# Designing a minibinder against a TfoX N-terminal domain protein

The target is a TfoX N-terminal domain-containing protein from Actinomycetes.

Target sequence: MSGNRELAQHVLDQVEDAADGMTLRRFFGGWALCHRGRQVGMVMDTLFVKVADDERLSWEAAGRRPFAYQAAGRTVTVRAYYSVPDEVLDDREALADLIRHAISTSSQNART

The binder is a helical miniprotein of 93 residues.

Starting sequence: DDLSEIDKIAPEFEKNFEEVKKEFKKHEKEVKKLVKLFKDGKIDEKEKEFFKKNLRLVALLLFYYMVMTEDESTKNTIFDFLFMLQGLAEEMQ

The two are predicted to dock like this:
């Protein structure tokens, strides 16, 4: 199992009591965390979680980086997903809080 | 070998950039309209059937638009749109 898949499974295991119905979907070369058909996070080299527009500056002020990838000689930055600190990945309660919040954010942005 | 349909778009985009650019210029107004419909929650089953039949082309054009636009809201919208397309691709499996 790749390191990205192992981290993704770790995250699911840590939040299984807090967020029923979480699944993984391959997306953008990593593993997207999916809740009821919506993306709430993604695992690449680390975990990125969905962040509301009005929270973006707070995450950046805390030194978190937005998801970014290289395409056609450009860095494409997606400022809806921000990296989670390594210490949070080992803190079950903190991780569950972040994932519940990302689920809430994703639900508010849904257009079905 | 386990790549999703959307995961395949990035290397195809890189390999065929100039062709994708030409196709985007040809369909630019339609692509922008689709992004607006997605953002407004107005994609219905008719559009989803069209996306299923044209998945690769639609994904490549959306990917191009996401890469080239300077509007952050548009980038975020397209990222979610591509996630929906990945879900549609899985339904077709």
């Amino acid at each position: 199992m790749s390191g990205n898949r192992e981290l993704a499974q770790h995250v699911l295991d840590q939040v299984e009591d807090a967020a029923d119905g979480m699944t993984l979907r391959r997306f953008f070369g990593g593993w997207a965390l999916c809740h009821r058909g919506r993306q709430v996070g993604m695992v690449m080299d680390t975990l990125f979680v969905k962040v509301a527009d009005d929270e973006r500056l707070s995450w950046e002020a805390a030194g978190r980086r937005p998801f970014a990838y290289q395409a056609a000689g450009r860095t494409v930055t997606v400022r809806a997903y921000y990296s989670v600190p390594d210490e949070v990945l080992d803190d079950r309660e903190a991780l569950a809080d972040l994932i519940r919040h990302a689920i809430s954010t994703s639900s508010q942005n849904a257009r079905t | 070998d386990d790549l999703s349909e959307i995961d395949k778009i990035a290397p195809e985009f890189e390999k065929n950039f100039e062709e994708v650019k030409k196709e985007f210029k040809k369909h630019e107004k339609e692509v922008k309209k689709l992004v607006k419909l997605f953002k407004d929650g107005k994609i219905d089953e008719k559009e989803k059937e069209f996306f299923k039949k044209n998945l690769r082309l639609v994904a490549l054009l959306l990917f191009y638009y996401m890469v080239m636009t300077e509007d952050e809201s548009t980038k975020n919208t397209i990222f979610d749109f591509l996630f929906m397309l990945q879900g549609l691709a899985e339904e077709m499996q």

The site is mostly strands and loops. It includes a hydrophobic surface around the target's F27, F28 and Y69, along with its basic R25, K50 and R79. All structures and binding effects here are computed, and none has been measured.

Each design mutates the incumbent, meaning the best binder so far. Mutations always belong to the binder, and the partners they contact belong to the target.

## 1. D2L+D7I+F79D

The binder's D2 hydrogen-bonds to R26 through its backbone, D7 bonds to the backbone of F28 and G29, and F79 nestles among F27, F28, M42, F67, V78 and Y81. Predicted binding is much weaker with these mutations.

L2 has no stable partner, I7 keeps a backbone bond to G29, and D79 only grazes the pocket. A charge in that hydrophobic space is the likeliest problem, though it is not tested alone.

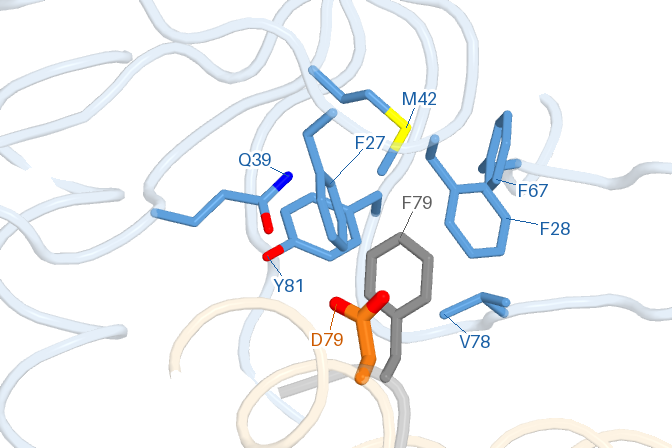
F79D, with the old side chain gray, the new one orange, and target residues including F27, M42, F67 and Y81 blue. Each close-up shows one of several predicted models, with close polar atoms joined by dashes; the text follows the consensus of the predictions, so the two can differ.

## 2. G41E

G41, in a binder loop, just brushes the target's T112. With glutamate there, predicted binding is essentially unchanged.

E41 forms a salt bridge with R38 and touches A110. At the edge of an interface, such a pair may only repay the cost of shedding water.

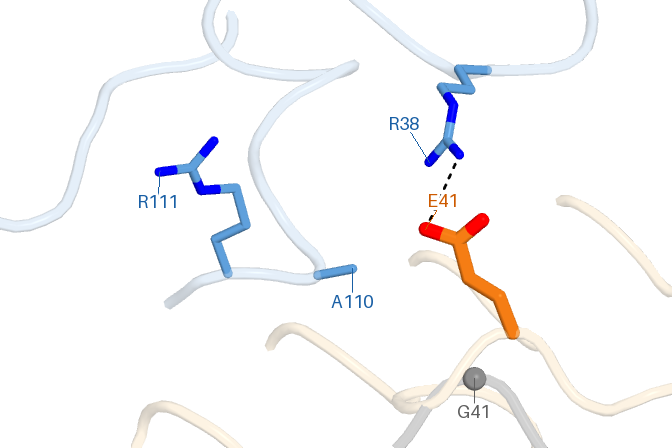
G41E beside the target's R38, A110 and R111.

## 3. D2N+M66Q

The binder's D2 bonds to R26, while M66 in helix 2 lies against F28 and Y69. The calculation favors this pair, which becomes the incumbent.

N2 keeps the backbone bond. Q66 gives up F28 but hydrogen-bonds to Y69 and reaches V76. That polar contact plausibly helps, although the two mutations cannot be separated.

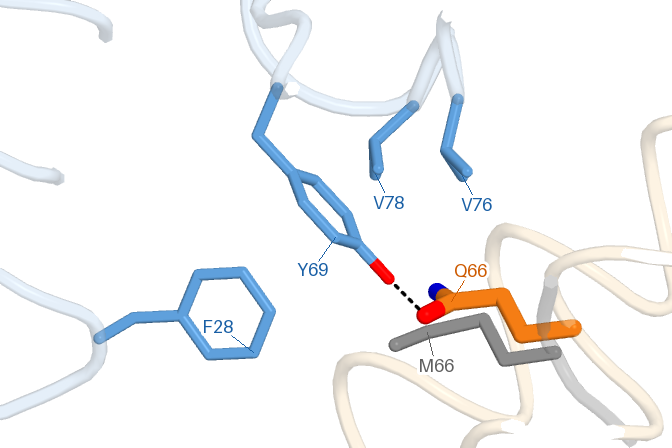
M66Q among the target's F28, Y69, V76 and V78.

## 4. V67Y

V67 in binder helix 2 rests against R74. Tyrosine leaves the modelled interaction about as strong as before.

Y67 adds contacts with A71 and A72, including a hydrogen bond to the A72 backbone. The binder's F13 loses A72, however, so gain and loss may cancel.

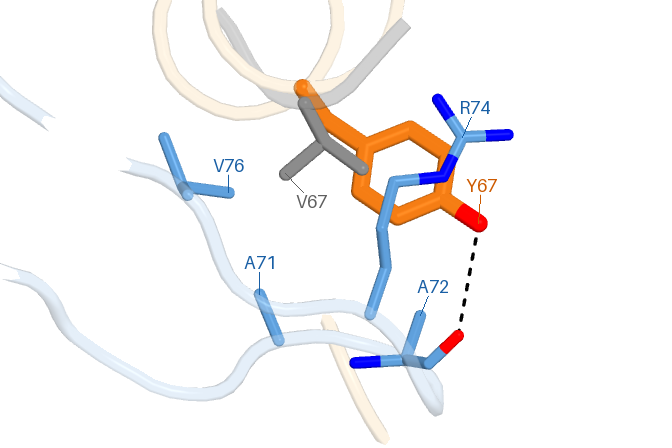
V67Y with the target's A71, A72, R74 and V76.

## 5. L82F

In the incumbent, L82 of helix 3 touches only F27. The mutation is expected to enhance affinity and is carried forward.

F82 reaches both F27 and F28. A broad ring probably covers these neighboring aromatics better than leucine does, even though the binder's I6 loses F27.

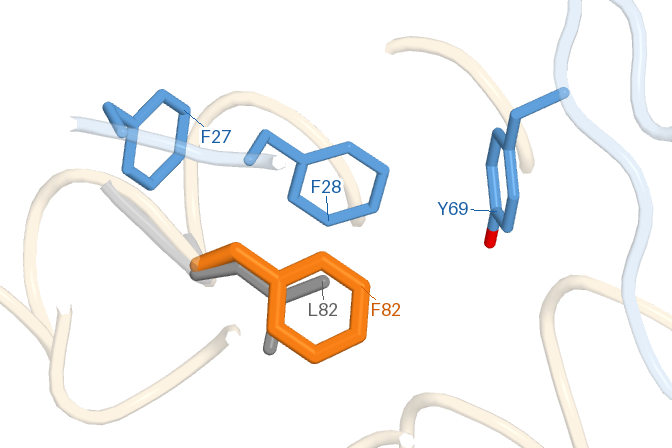
L82F near the target's F27, F28 and Y69.

## 6. F63L+F83W

The binder's F63 contacts F28, and F83 sits against R25, F27, C34, R38 and Q39. The modelled interaction gets weaker.

L63 trades F28 for Y69. W83 loses R38 but touches A32 and hydrogen-bonds to the G37 backbone. Either lost aromatic packing or the bulk of the indole could be responsible.

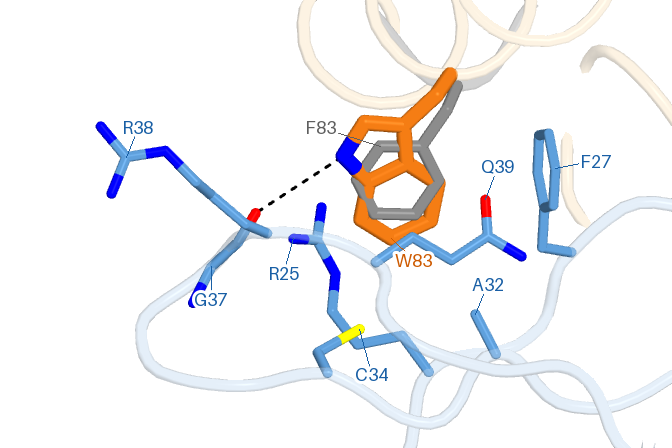
F83W with target residues including R25, F27, A32 and G37.

## 7. S73E

S73 in binder helix 3 has no lasting contact with the target. The calculation is indifferent to glutamate here.

E73 lands near the like-charged D53 without forming a salt bridge. Any repulsion appears to be tolerated.

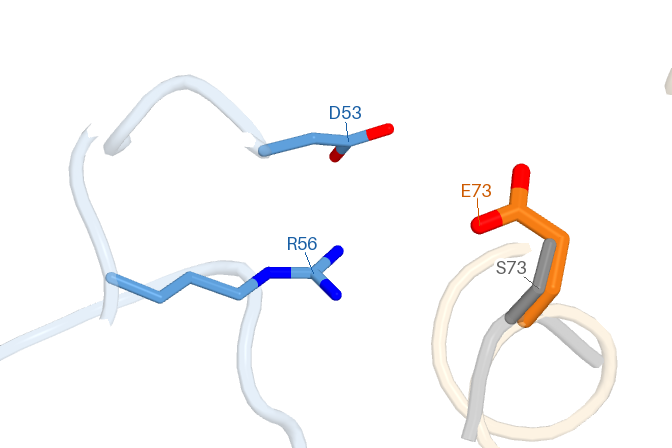
S73E near the target's D53 and R56.

## 8. N2Q+Q66I+F79N

The binder's N2 now only skims R26, Q66 bonds to Y69, and F79 fills its hydrophobic pocket. Predicted binding is reduced.

Q2 is disengaged, I66 retains only V76, and N79 reaches just F27 and V78. An underfilled pocket and the missing Y69 bond are both plausible causes.

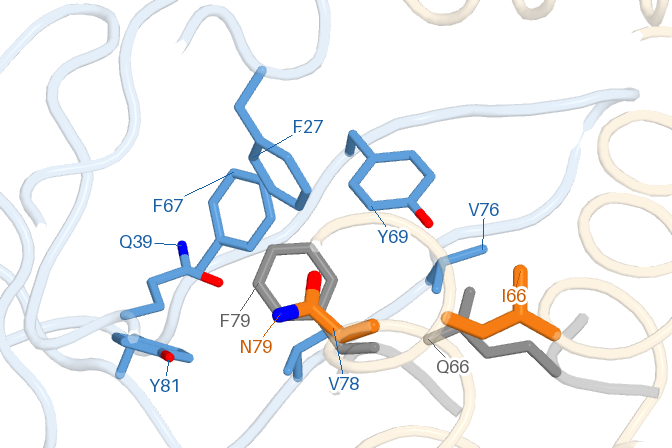
F79N and Q66I with target residues including F27, Y69, V76 and V78.

## 9. N2W+G41S+F83N

The binder's N2 and G41 have little or no contact, whereas F83 covers the patch around F27 and C34. This combination is disfavored by the calculation.

W2 finds no partner and S41 hardly reaches A110. N83 hydrogen-bonds to R25 but loses C34 and R38, suggesting that polar bonds do not make up for the ring's coverage.

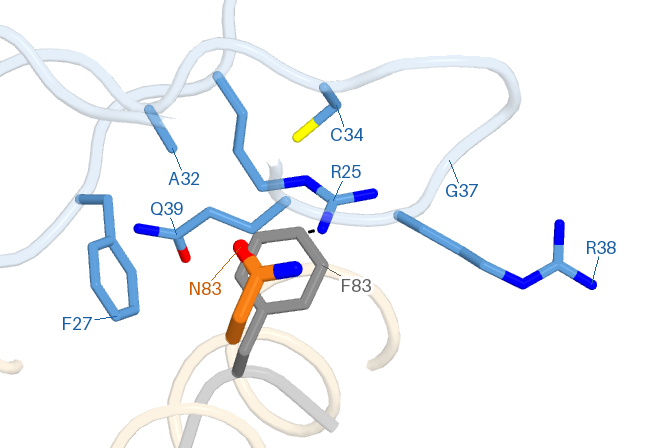
F83N with target residues including R25, F27, C34 and Q39.

## 10. K75Y+F83W+E90N

Along binder helix 3, K75 brushes T77, F83 occupies its patch, and E90 forms a salt bridge with R25. Predicted binding drops sharply.

Y75 touches V76, W83 again loses R38, and N90 gives up the salt bridge. The binder's Q66 also stops packing against Y69. Several losses probably add up, so the charge pair alone cannot be blamed.

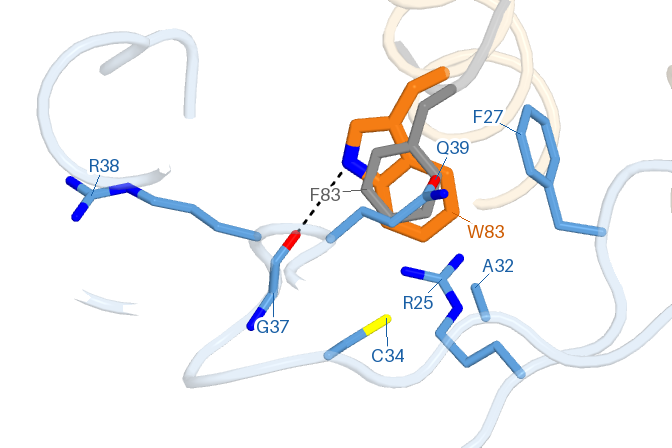
F83W among target residues including R25, C34, R38 and Q39.

## 11. E72D+F83I+G87E

The binder's E72 pairs with R79, F83 spans the surface between R25 and R38, and G87 scarcely meets R25. These mutations are expected to reduce affinity.

D72 bridges to R56 and R79, and E87 to R25, but I83 loses R25 and R38. The binder's I6 and D7 also lose packing against F28. Extra salt bridges apparently fail to offset poorer packing.

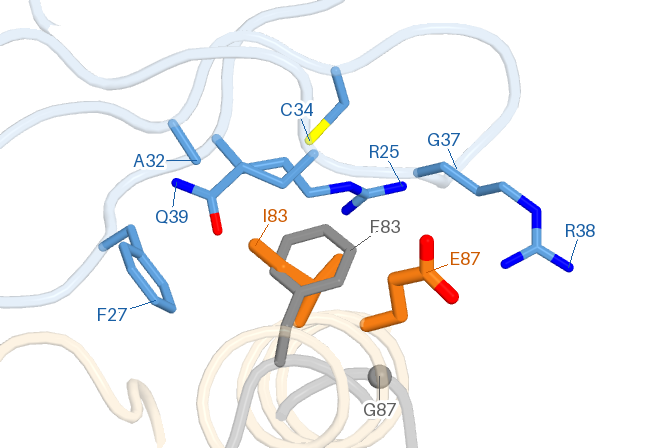
F83I and G87E with target residues including R25, F27, C34 and R38.

## 12. S4V+N76Q+F82Y

The binder's S4 lightly touches R26, F27 and F28. Its N76 hydrogen-bonds to the R79 backbone, and F82 covers F27 and F28. The modelled interaction weakens.

V4 makes no stable contact, Q76 keeps only A80, and Y82 loses F28. The binder's D7 also loses its bonds to the F28 and G29 backbone. Any of these could contribute.

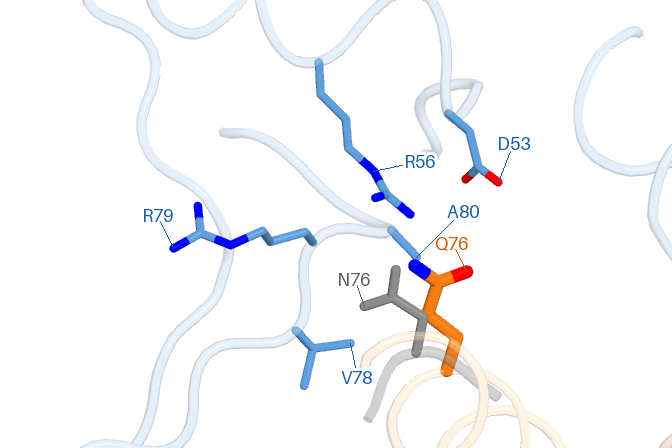
N76Q near target residues including V78, R79 and A80.

## 13. V67P+N76D+F82L

The binder's V67 contacts R74 and V76, N76 lies against R79 and A80, and F82 spans F27 and F28. Predicted binding is weaker.

D76 keeps the backbone bond and adds a salt bridge to R56, while P67 contacts A71, R74 and V76. L82 loses F28, undoing design 5. That reversal and a proline in a helix could explain the result without aspartate being at fault.

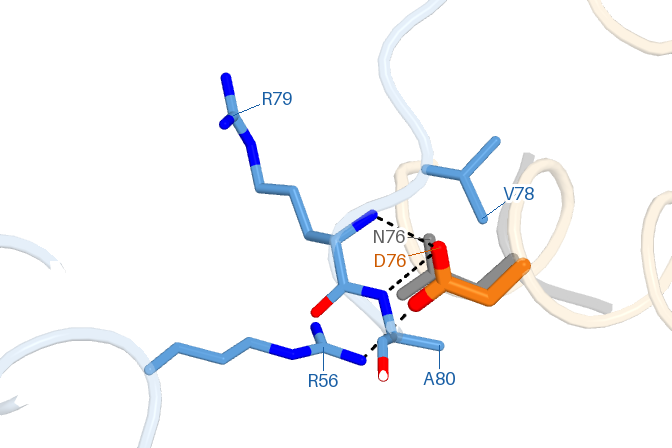
N76D with the target's R56, V78, R79 and A80.

## 14. E72D

The binder's E72 both leans on R79 and forms a salt bridge with it. Shortening the side chain makes no real difference to predicted binding.

D72 keeps the salt bridge without the packing, which suggests that packing is worth little.

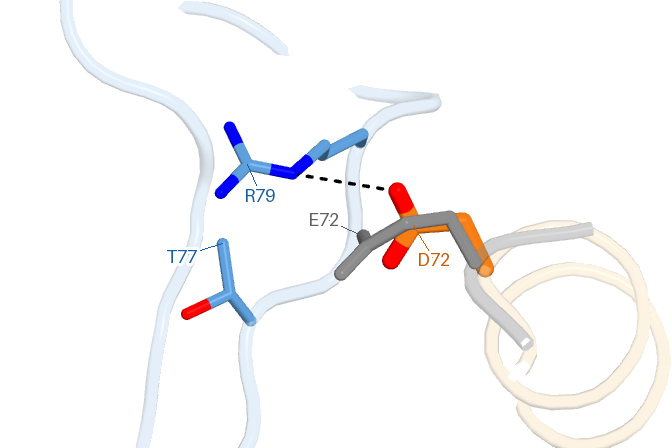
E72D beside the target's T77 and R79.

## 15. E14R+K75R+F83Y

E14 in binder helix 1 touches A71 and bonds to the A72 backbone. The binder's K75 grazes T77, and F83 sits by C34 and R38. The calculation disfavors this design.

R14 disengages, while R75 bonds to the T77 backbone. Y83 bonds to R25 and the G37 backbone but loses R38. The cost may come from removing E14, accommodating the hydroxyl, or both.

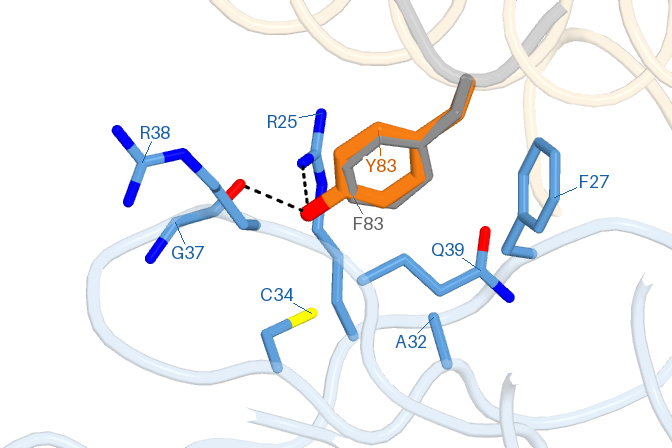
F83Y with target residues including R25, F27, C34 and G37.

## 16. D1P+E72Y

The incumbent's D1 pairs with R5 and touches W31, and its E72 pairs with R79. Predicted binding stays about level.

P1 has no steady partner. Y72 hydrogen-bonds to D53 and R56 and lies against R56 and R79. Either the lost salt bridges matter little or the tyrosine compensates.

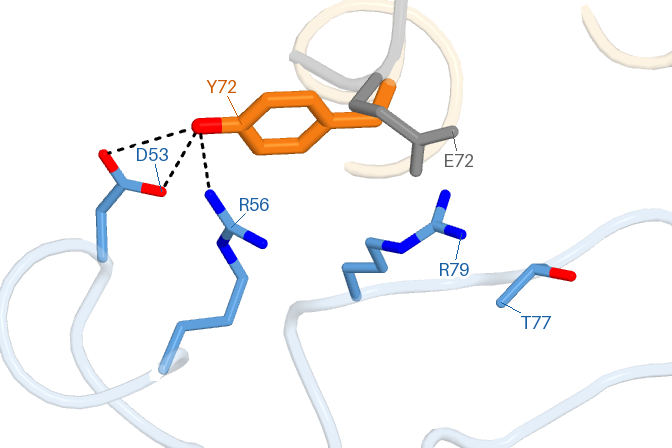
E72Y among the target's D53, R56, T77 and R79.

## 17. N76Q+F79S

The binder's N76 bonds to the target backbone at R79, and a helical turn later its F79 occupies the hydrophobic pocket. The modelled interaction becomes far weaker.

Q76 loses that bond, and S79 makes only glancing contact with F27 and V78. The emptied pocket probably dominates, since design 12 also contains N76Q and suffers less.

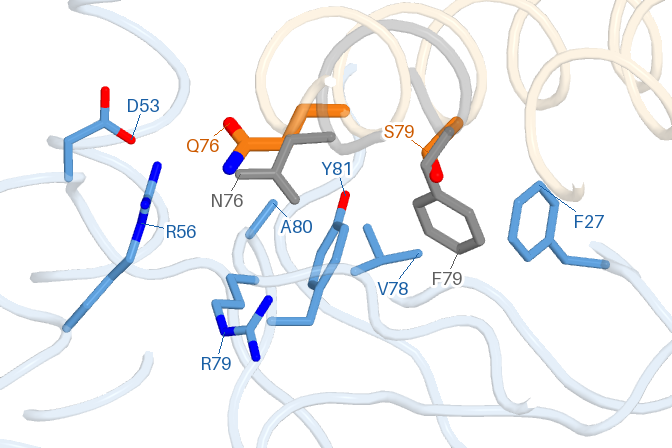
F79S and N76Q with target residues including F27, V78, R79 and Y81.

## 18. N76L

Besides its bond to the R79 backbone, the binder's N76 fits against R79 and A80. Leucine is expected to reduce affinity.

L76 keeps that packing and adds V78, but its side chain cannot hydrogen-bond. Because the residues are similar in size, this points to a need for a polar partner to the target backbone.

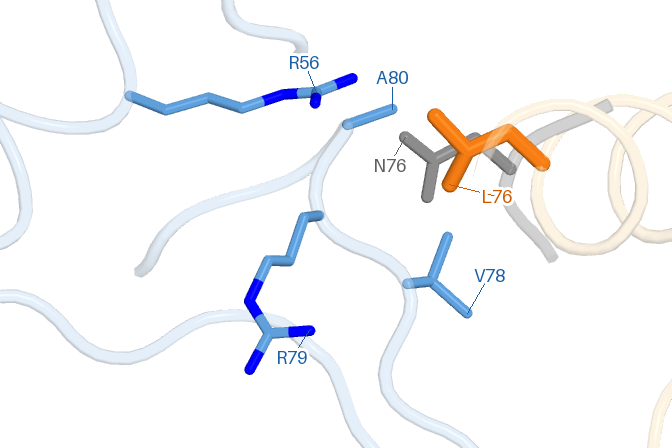
N76L with the target's R56, V78, R79 and A80.

## 19. A10F+P11E+S73E

A10 and P11 in binder helix 1, like S73 in helix 3, make no sustained contact. Predicted binding is improved, and this design becomes the incumbent.

F10 settles against Y69 and A71, while E11 has no target partner. E73 is near D53, as in design 7, but now bridges to R56. Since S73E alone is neutral, the new ring is an attractive explanation, but removing a helical proline or gaining the salt bridge could also help.

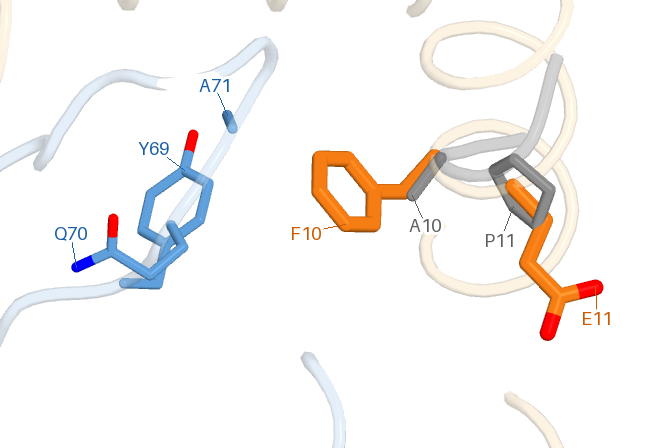
A10F and P11E with the target's Y69, Q70 and A71.

## What this target wants from a binder

The best design is number 19, carrying D2N+A10F+P11E+M66Q+S73E+L82F. Its predicted binding is far stronger than the starting binder's, and its interface is modelled with confidence.

Final sequence: DNLSEIDKIFEEFEKNFEEVKKEFKKHEKEVKKLVKLFKDGKIDEKEKEFFKKNLRLVALLLFYYQVMTEDEETKNTIFDFFFMLQGLAEEMQ

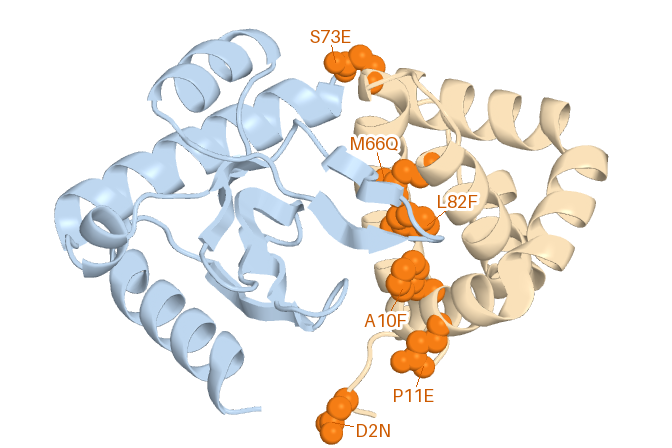
The final complex, with the target pale blue, the binder pale orange, and side chains that differ from the start as orange spheres.

The predictions favor an aromatic face on binder helix 3. F79 fills the pocket lined by the target's F27, M42, F67 and Y81, F82 covers F27 and F28, and F83 lies between R25 and R38. Only F82 is supported by an isolated mutation, but every design that replaces F79 or F83 fares worse.

Around that core, the calculations favor well-placed polar groups: the binder's N76 against the R79 backbone, and probably Q66 against Y69. Helix 1 supplies D7 and E14 as partners for the target backbone, with F10 extending the packing to Y69 and A71. The binder's E72, E73, D80 and E90 meet the target's R79, R56, K50 and R25 respectively, though position 72 tolerates other side chains.

The predictions argue against small polar or charged residues at binder position 79, leucine at 76 or 82, and trading F83 for either smaller or larger side chains. Added salt bridges or hydrogen bonds repeatedly fail to rescue designs that lose aromatic packing, so preserve that packing first.